Interviewer: The target is the thiamine biosynthesis protein ThiS from unclassified Bacteroidota: MSTPEASDSAASAPAARVTVNGEDESLPPAGATVAELLRRRDDAGPEQSGIAVAVDGDVVRRQDWSDTHLGGGEHVEIITAQQGG

The starting binder is a nanobody: EVQLVESGGGLVQPGGSLTLSCAASGFISNVILNAWYRQAPGKKRELVAGIFKDGTLLYMDSVKGRFTISRDNAKNSVYLQMNSLRAEDTAVYYCATLIRIIPGGRILPSPYLWGQGTLVTVSS

Predicted complex (target, then binder):
Amino acid sequence: MSTPEASDSAASAPAARVTVNGEDESLPPAGATVAELLRRRDDAGPEQSGIAVAVDGDVVRRQDWSDTHLGGGEHVEIITAQQGG
Amino acid sequence: EVQLVESGGGLVQPGGSLTLSCAASGFISNVILNAWYRQAPGKKRELVAGIFKDGTLLYMDSVKGRFTISRDNAKNSVYLQMNSLRAEDTAVYYCATLIRIIPGGRILPSPYLWGQGTLVTVSS
């Protein structure tokens, strides 16, 4: 039986949570930008062409991805126009 | 329930042009994206072009410069102008509408309305 964790290292703030294409995704407690969210994914990236992003039903333009913050609770749609799929 | 009906498909020679039309039977208030998809024989359905609520455009790379998506909200219609057609553009083309996720409701993984498809054949 391990001892109960009594850490007072200021227990990490809970992860910020969003949905991406209908599935839950965890972000750092301080959140992330749309650009950072895209960089975390295998199937999308902020440098990739043919990608569009909507947050809570509103399009976020590519020039705004680095400046658009996701603090938790947002519904993100990432839409790609892929070659040959 | 709103229905999407495609028209304008047909047989065309390489280098030719076609205009596809997609008419909705009524107003759809929660649109995120109007789109055209296509499915070629033996391939997966793929996004060809999209136009967002705010007018932002999205095209697959192989059709950029050749295809133009447009929308006429007064007619509840979406169009795909296809120029410089190639054999590889042969496919069934589907009109699709992505709907906004309802606040407080279930998140839908693929909340699209789909048309029945219109065949485009590019052949000599």
């Amino acid at each position: 039986m391990s001892t109960p964790e009594a850490s007072d290292s200021a227990a990490s703030a809970p992860a910020a949570r969003v949905t991406v294409n209908g599935e839950d995704e965890s972000l750092p407690p301080a959140g992330a930008t749309v650009a950072e969210l895209l960089r975390r994914r295998d199937d999308a990236g902020p440098e990739q062409s043919g990608i569009a992003v909507a947050v809570d039903g509103d399009v976020v333009r590519r020039q705004d991805w680095s400046d658009t913050h996701l603090g938790g609770g947002e519904h993100v749609e990432i839409i790609t126009a892929q070659q040959g799929g | 329930e709103v229905q999407l009906v495609e028209s304008g498909g047909g047989l065309v020679q390489p280098g030719g042009s076609l205009t596809l039309s997609c008419a909705a039977s009524g107003f759809i208030s929660n649109v995120i994206l109007n789109a055209w998809y296509r499915q070629a024989p033996g391939k997966k359905r793929e996004l060809v072009a999209g136009i967002f609520k705010d007018g932002t455009l999205l095209y697959m790379d192989s059709v950029k410069g050749r295809f133009t998506i447009s929308r006429d909200n007064a007619k509840n219609s979406v169009y795909l102008q296809m120029n410089s057609l190639r054999a590889e553009d042969t496919a069934v083309y589907y009109c699709a509408t992505l709907i906004r996720i309802i606040p407080g409701g279930r998140i839908l993984p693929s909340p699209y309305l789909w048309g029945q498809g219109t065949l485009v054949t590019v052949s000599s």

Which site are we looking at?

Designer: A stretch of target strands carrying A52, E77 and I79, bordered by loop residues including D56 to V59, H75 and Q82 to G85. Numbering is sequential along each chain, without an antibody scheme. All structures and outcomes here are computed predictions, untested by experiment.

Interviewer: The first trial is R100→K/L108→G, in the binder's CDR3 loop. How does it fare?

Designer: It ranks lower than the start, which remains the template, the best design so far. One swap keeps a positive charge and the other removes a side chain. Neither design docks convincingly, so contacts can't explain the difference.

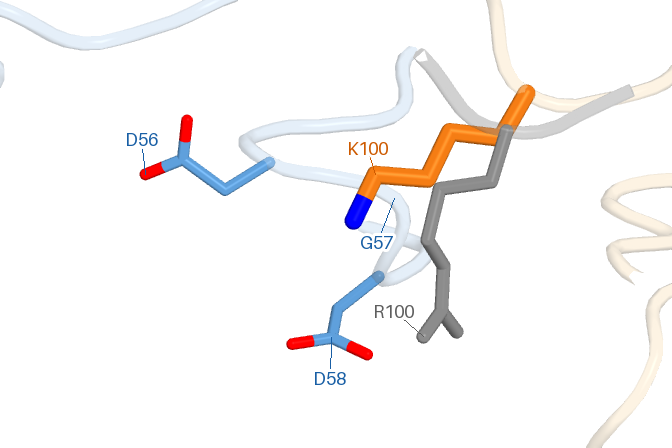
R100→K near target D56, G57 and D58, with the old side chain gray, the new one orange and target residues blue. In every panel, a dashed line is a polar contact in that particular model; the text follows the consensus of the predictions, so the two can differ.

Interviewer: What about D54→F/T56→W in CDR2?

Designer: That is predicted to impair binding. Two small polar residues become large aromatics, and the binder's placement stays uncertain.

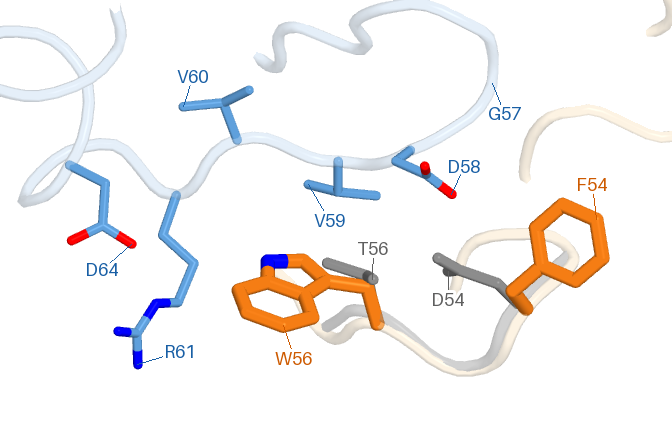
D54→F/T56→W near target D58, V59 and R61, with the old binder laid onto the new pose.

Interviewer: And F52→Y/T56→I, in the same loop?

Designer: It also ranks lower. Position 52 gains a hydroxyl and 56 loses one, with no reliable interface to interpret.

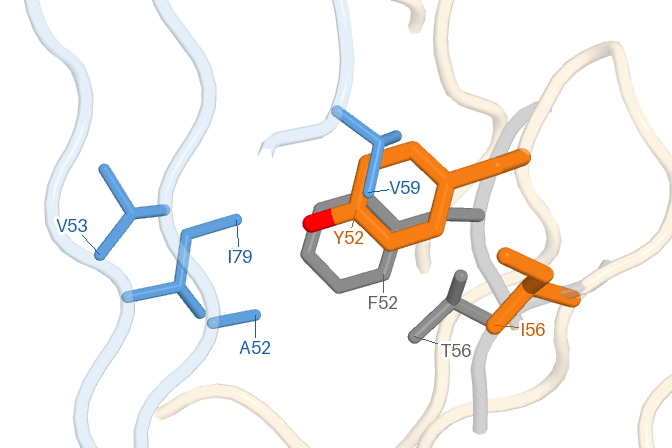
F52→Y/T56→I near target A52, V59 and I79.

Interviewer: F52→R/I101→E puts charges into CDR2 and CDR3. What happens?

Designer: The design ranks below the start. With two hydrophobic side chains replaced, it still finds no definite position on the target.

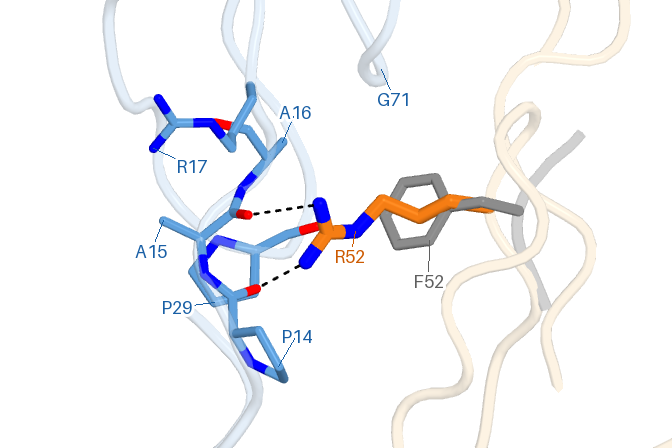
F52→R near target A15, A16 and R17, with the old binder laid onto the new pose.

Interviewer: How does D54→Y/L58→W do in CDR2?

Designer: It is predicted to impair binding. The added aromatic bulk leaves the docking unresolved, and the start remains the template.

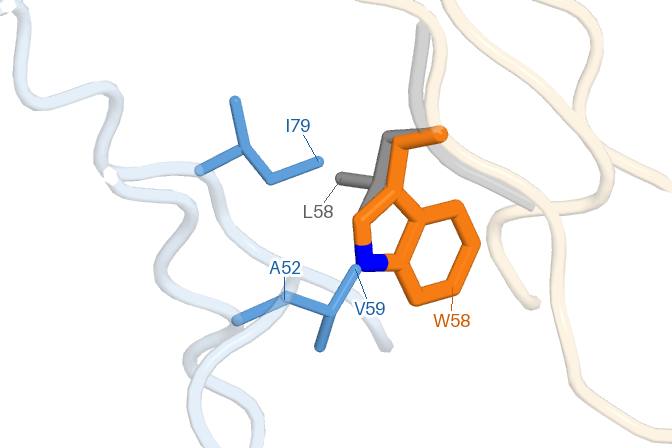
L58→W near target A52, V59 and I79, with the old binder laid onto the new pose.

Interviewer: And F52→V/L108→G, across CDR2 and CDR3?

Designer: It ranks far higher and becomes the template. The binder now has a defined position: its V52 rests against target A52 and V59, while its G108 grazes target H75. Valine plausibly fits this hydrophobic patch where phenylalanine is too bulky, and glycine may give CDR3 room or flexibility. The swaps arrive together, so neither gets sole credit.

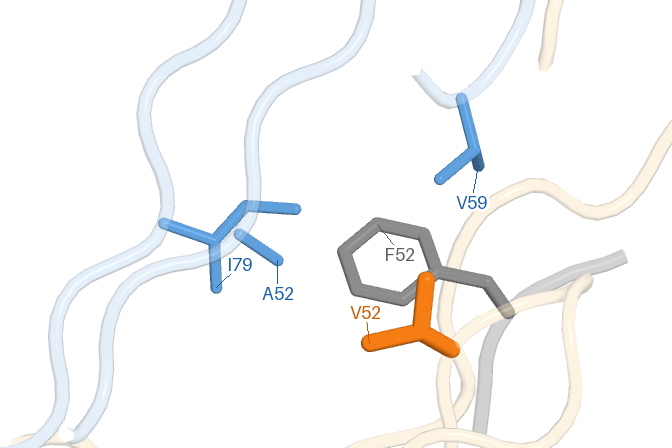
F52→V near target A52, V59 and I79.

Interviewer: From that template, what does L58→N/G108→L do?

Designer: It ranks far lower. Binder L58 lies against target G50 and I79 in the template, a nonpolar surface that probably suits asparagine poorly. Restoring leucine at 108 may also crowd target H75. Either could explain why the docking becomes uncertain.

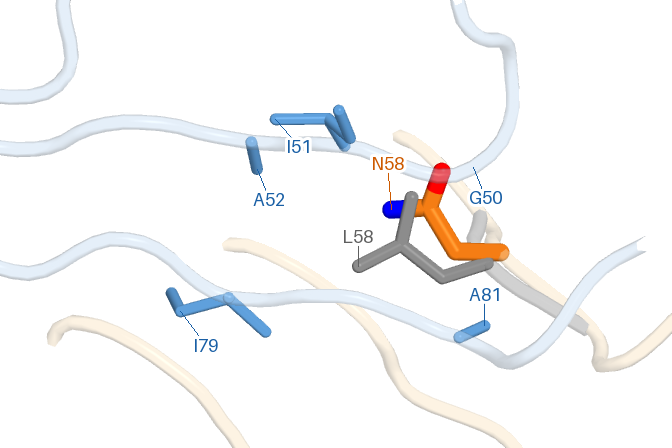
L58→N near target G50, A52 and I79, with the variant laid onto the template's pose.

Interviewer: What about L58→I/I107→Y?

Designer: That is predicted to impair binding severely, and no dependable pose remains. In the template's CDR3, I107 contacts target D56 and hydrogen-bonds through its backbone to H75. Tyrosine may be too large there, or isoleucine's different branching may fit badly at 58.

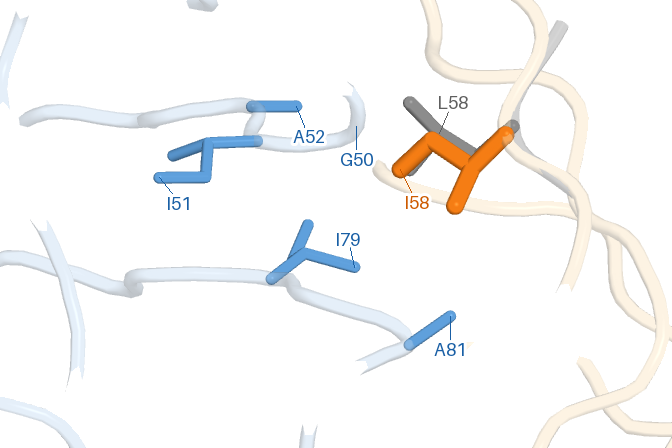
L58→I near target G50, A52 and I79.

Interviewer: And L98→N/G108→S, both in CDR3?

Designer: The pair ranks much lower, again without a settled placement. Binder L98 normally leans on target E77 and I79. Asparagine presumably gives up that nonpolar cover, while serine could restrict the loop at 108.

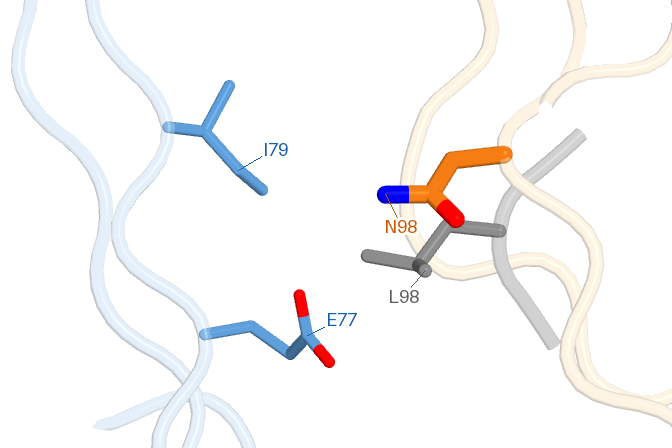
L98→N near target E77 and I79.

Interviewer: Further along CDR3, how does P109→Y/S110→R fare?

Designer: It ranks far below the template. Binder P109 sits against target H75, whereas tyrosine only brushes G22. Arginine reaches target N21 and forms a salt bridge with E77, but the backbone hydrogen bond from 110 to E77 disappears. Binder I107 also loses target D56 and H75. New contacts elsewhere, including a backbone bond from binder G108 to target G22, apparently don't compensate.

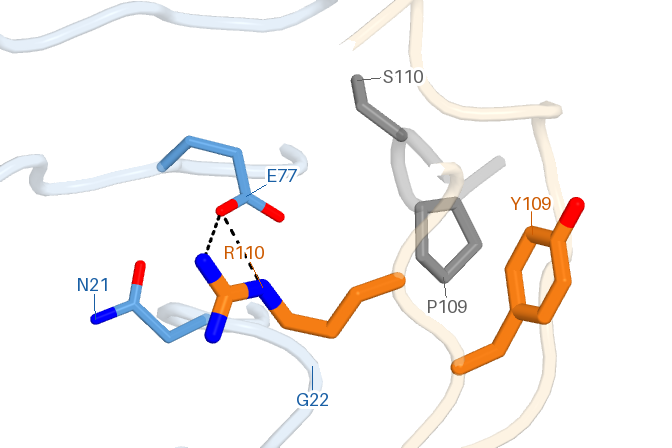
P109→Y/S110→R near target N21, G22 and E77, with the old binder laid onto the new pose.

Interviewer: What comes of R100→K/I107→V?

Designer: It is predicted to improve binding, and both swaps join the template. Lysine keeps arginine's contact with target G57 and its salt bridge to D58, though it drops a hydrogen bond to the D56 backbone. Valine keeps isoleucine's contacts with target D56 and H75. The smaller side chains may fit more easily, but the contacts don't explain the gain.

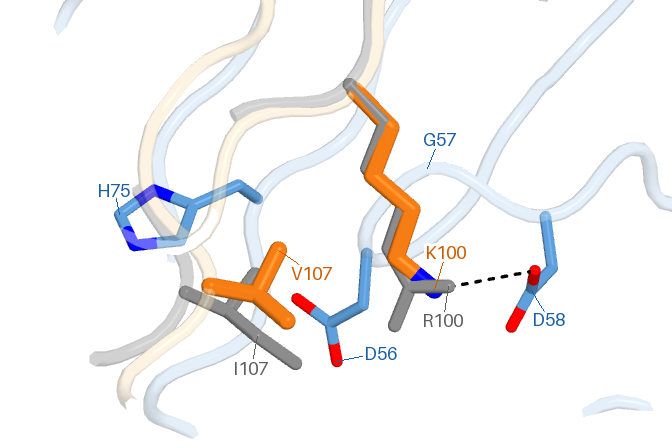
R100→K/I107→V near target D56, G57, D58 and H75.

Interviewer: Then K100→S/S110→N?

Designer: That ranks lower. Serine at 100 loses the salt bridge to target D58 and only skims G57, while asparagine at 110 lets go of target E77. Contacts from binder L47, V107 and P109 fade too. The acidic target loop probably favors a positive partner, although this trial doesn't isolate that effect.

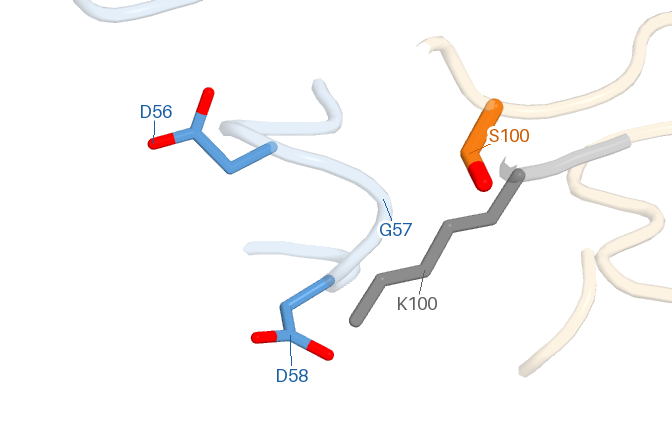
K100→S near target D56, G57 and D58.

Interviewer: How about V52→F/I101→T?

Designer: The prediction is sharply impaired binding, with no trustworthy placement. Binder I101 has no lasting target contact in the template, so the likelier cause is phenylalanine crowding target A52 and V59. An effect of threonine on CDR3's shape remains possible.

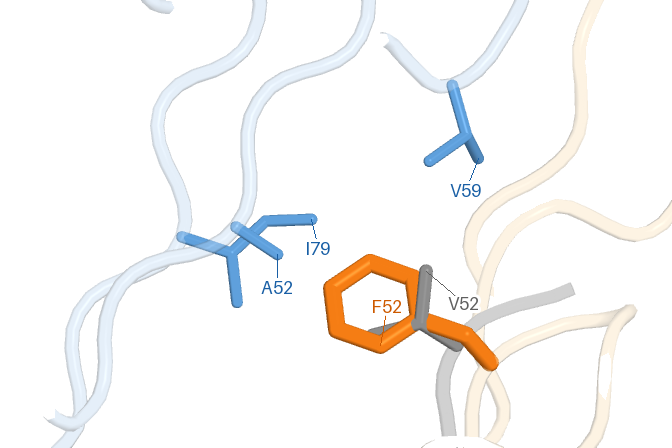
V52→F near target A52, V59 and I79, with the variant laid onto the template's pose.

Interviewer: And R106→G/S110→I in CDR3?

Designer: It ranks far lower. Isoleucine still touches target E77 but lacks serine's backbone hydrogen bond to it. Binder P109 loses target H75, and framework L47 loses target T80. Position 106 makes no persistent contact either way, though glycine could loosen the loop.

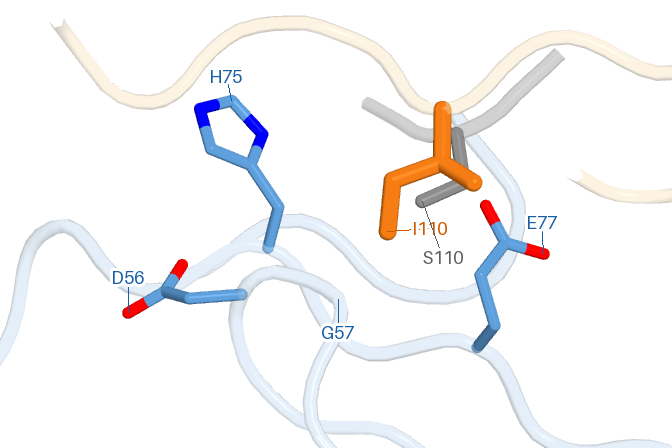
S110→I near target H75 and E77.

Interviewer: What does L58→N/R106→A give?

Designer: A much lower rank. The leucine covering target G50, A52 and I79 is gone, and the docking turns uncertain. Both trials containing N58 end this way, which suggests the position needs a hydrophobic side chain, though each includes a second swap.

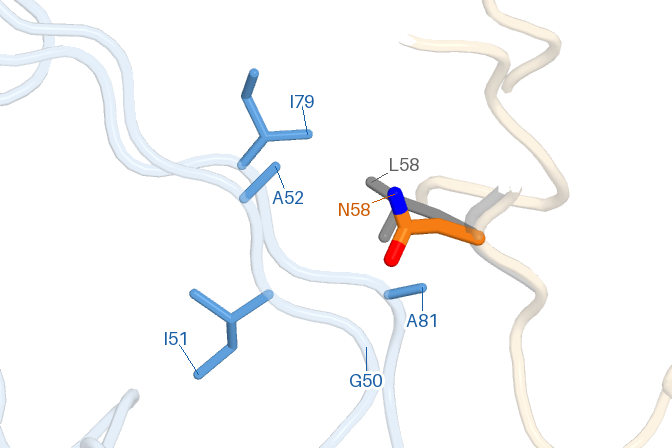
L58→N near target G50, A52 and I79, with the variant laid onto the template's pose.

Interviewer: And I32→Q/L98→F, in CDR1 and CDR3?

Designer: It is predicted to impair binding greatly. Glutamine trades isoleucine's contact with target G57 for one with D58 and a hydrogen bond to the V59 backbone. Phenylalanine loses leucine's hold on target E77 and I79. The binder shifts, gaining some contacts while its L33, L47 and D61 lose theirs with target I79, T80 and Q82. The ring may not fit, or glutamine may pull the binder aside.

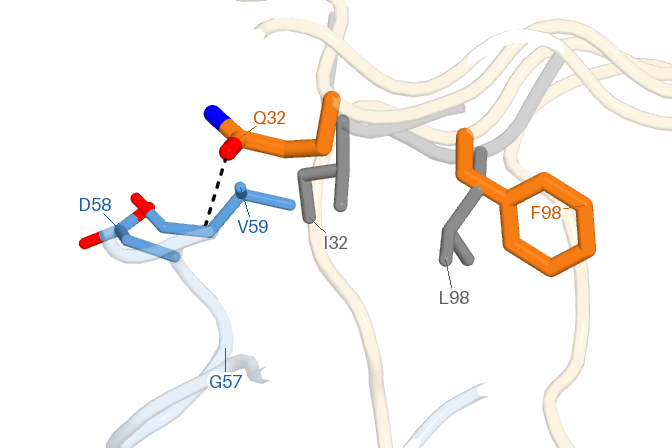
I32→Q/L98→F near target G57, D58 and V59, with the old binder laid onto the new pose.

Interviewer: Which design ranks highest overall?

Designer: The one carrying F52→V/R100→K/I107→V/L108→G, which ranks far above the start and has a confidently predicted interface: EVQLVESGGGLVQPGGSLTLSCAASGFISNVILNAWYRQAPGKKRELVAGIVKDGTLLYMDSVKGRFTISRDNAKNSVYLQMNSLRAEDTAVYYCATLIKIIPGGRVGPSPYLWGQGTLVTVSS

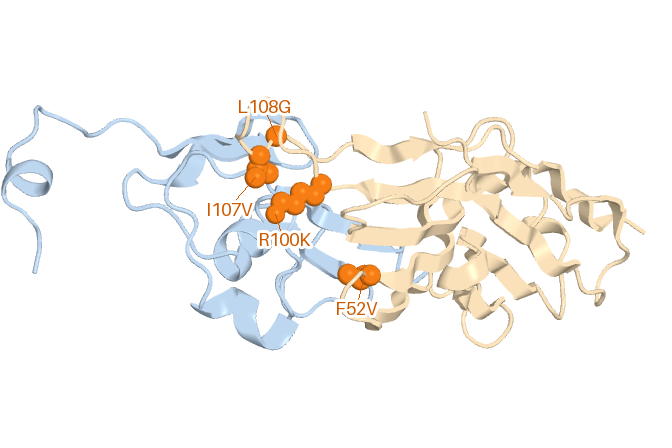
The final complex, with the target pale blue, the binder pale orange and side chains that differ from the start as orange spheres.

Interviewer: So what does this target want from a binder?

Designer: The predictions favor aliphatic side chains over target A52, V59 and I79, supplied by binder V52, L58, L98 and L33. In CDR3 they favor lysine at 100 opposite target D58, valine at 107 and glycine at 108. Binder P109 rests on target H75, and the backbones of V107 and S110 hydrogen-bond to target H75 and E77. Binder Y59, D61 and K64 add hydrogen bonds along target Q82 to G84, though no swap probes them.

With the caution that every swap comes paired, the predictions argue against aromatics at binder 52, asparagine at 58 or 98, phenylalanine at 98, losing the charge at 100, and bulkier residues from 107 to 110. They favor preserving CDR3's backbone hydrogen bonds over trading them for a new salt bridge.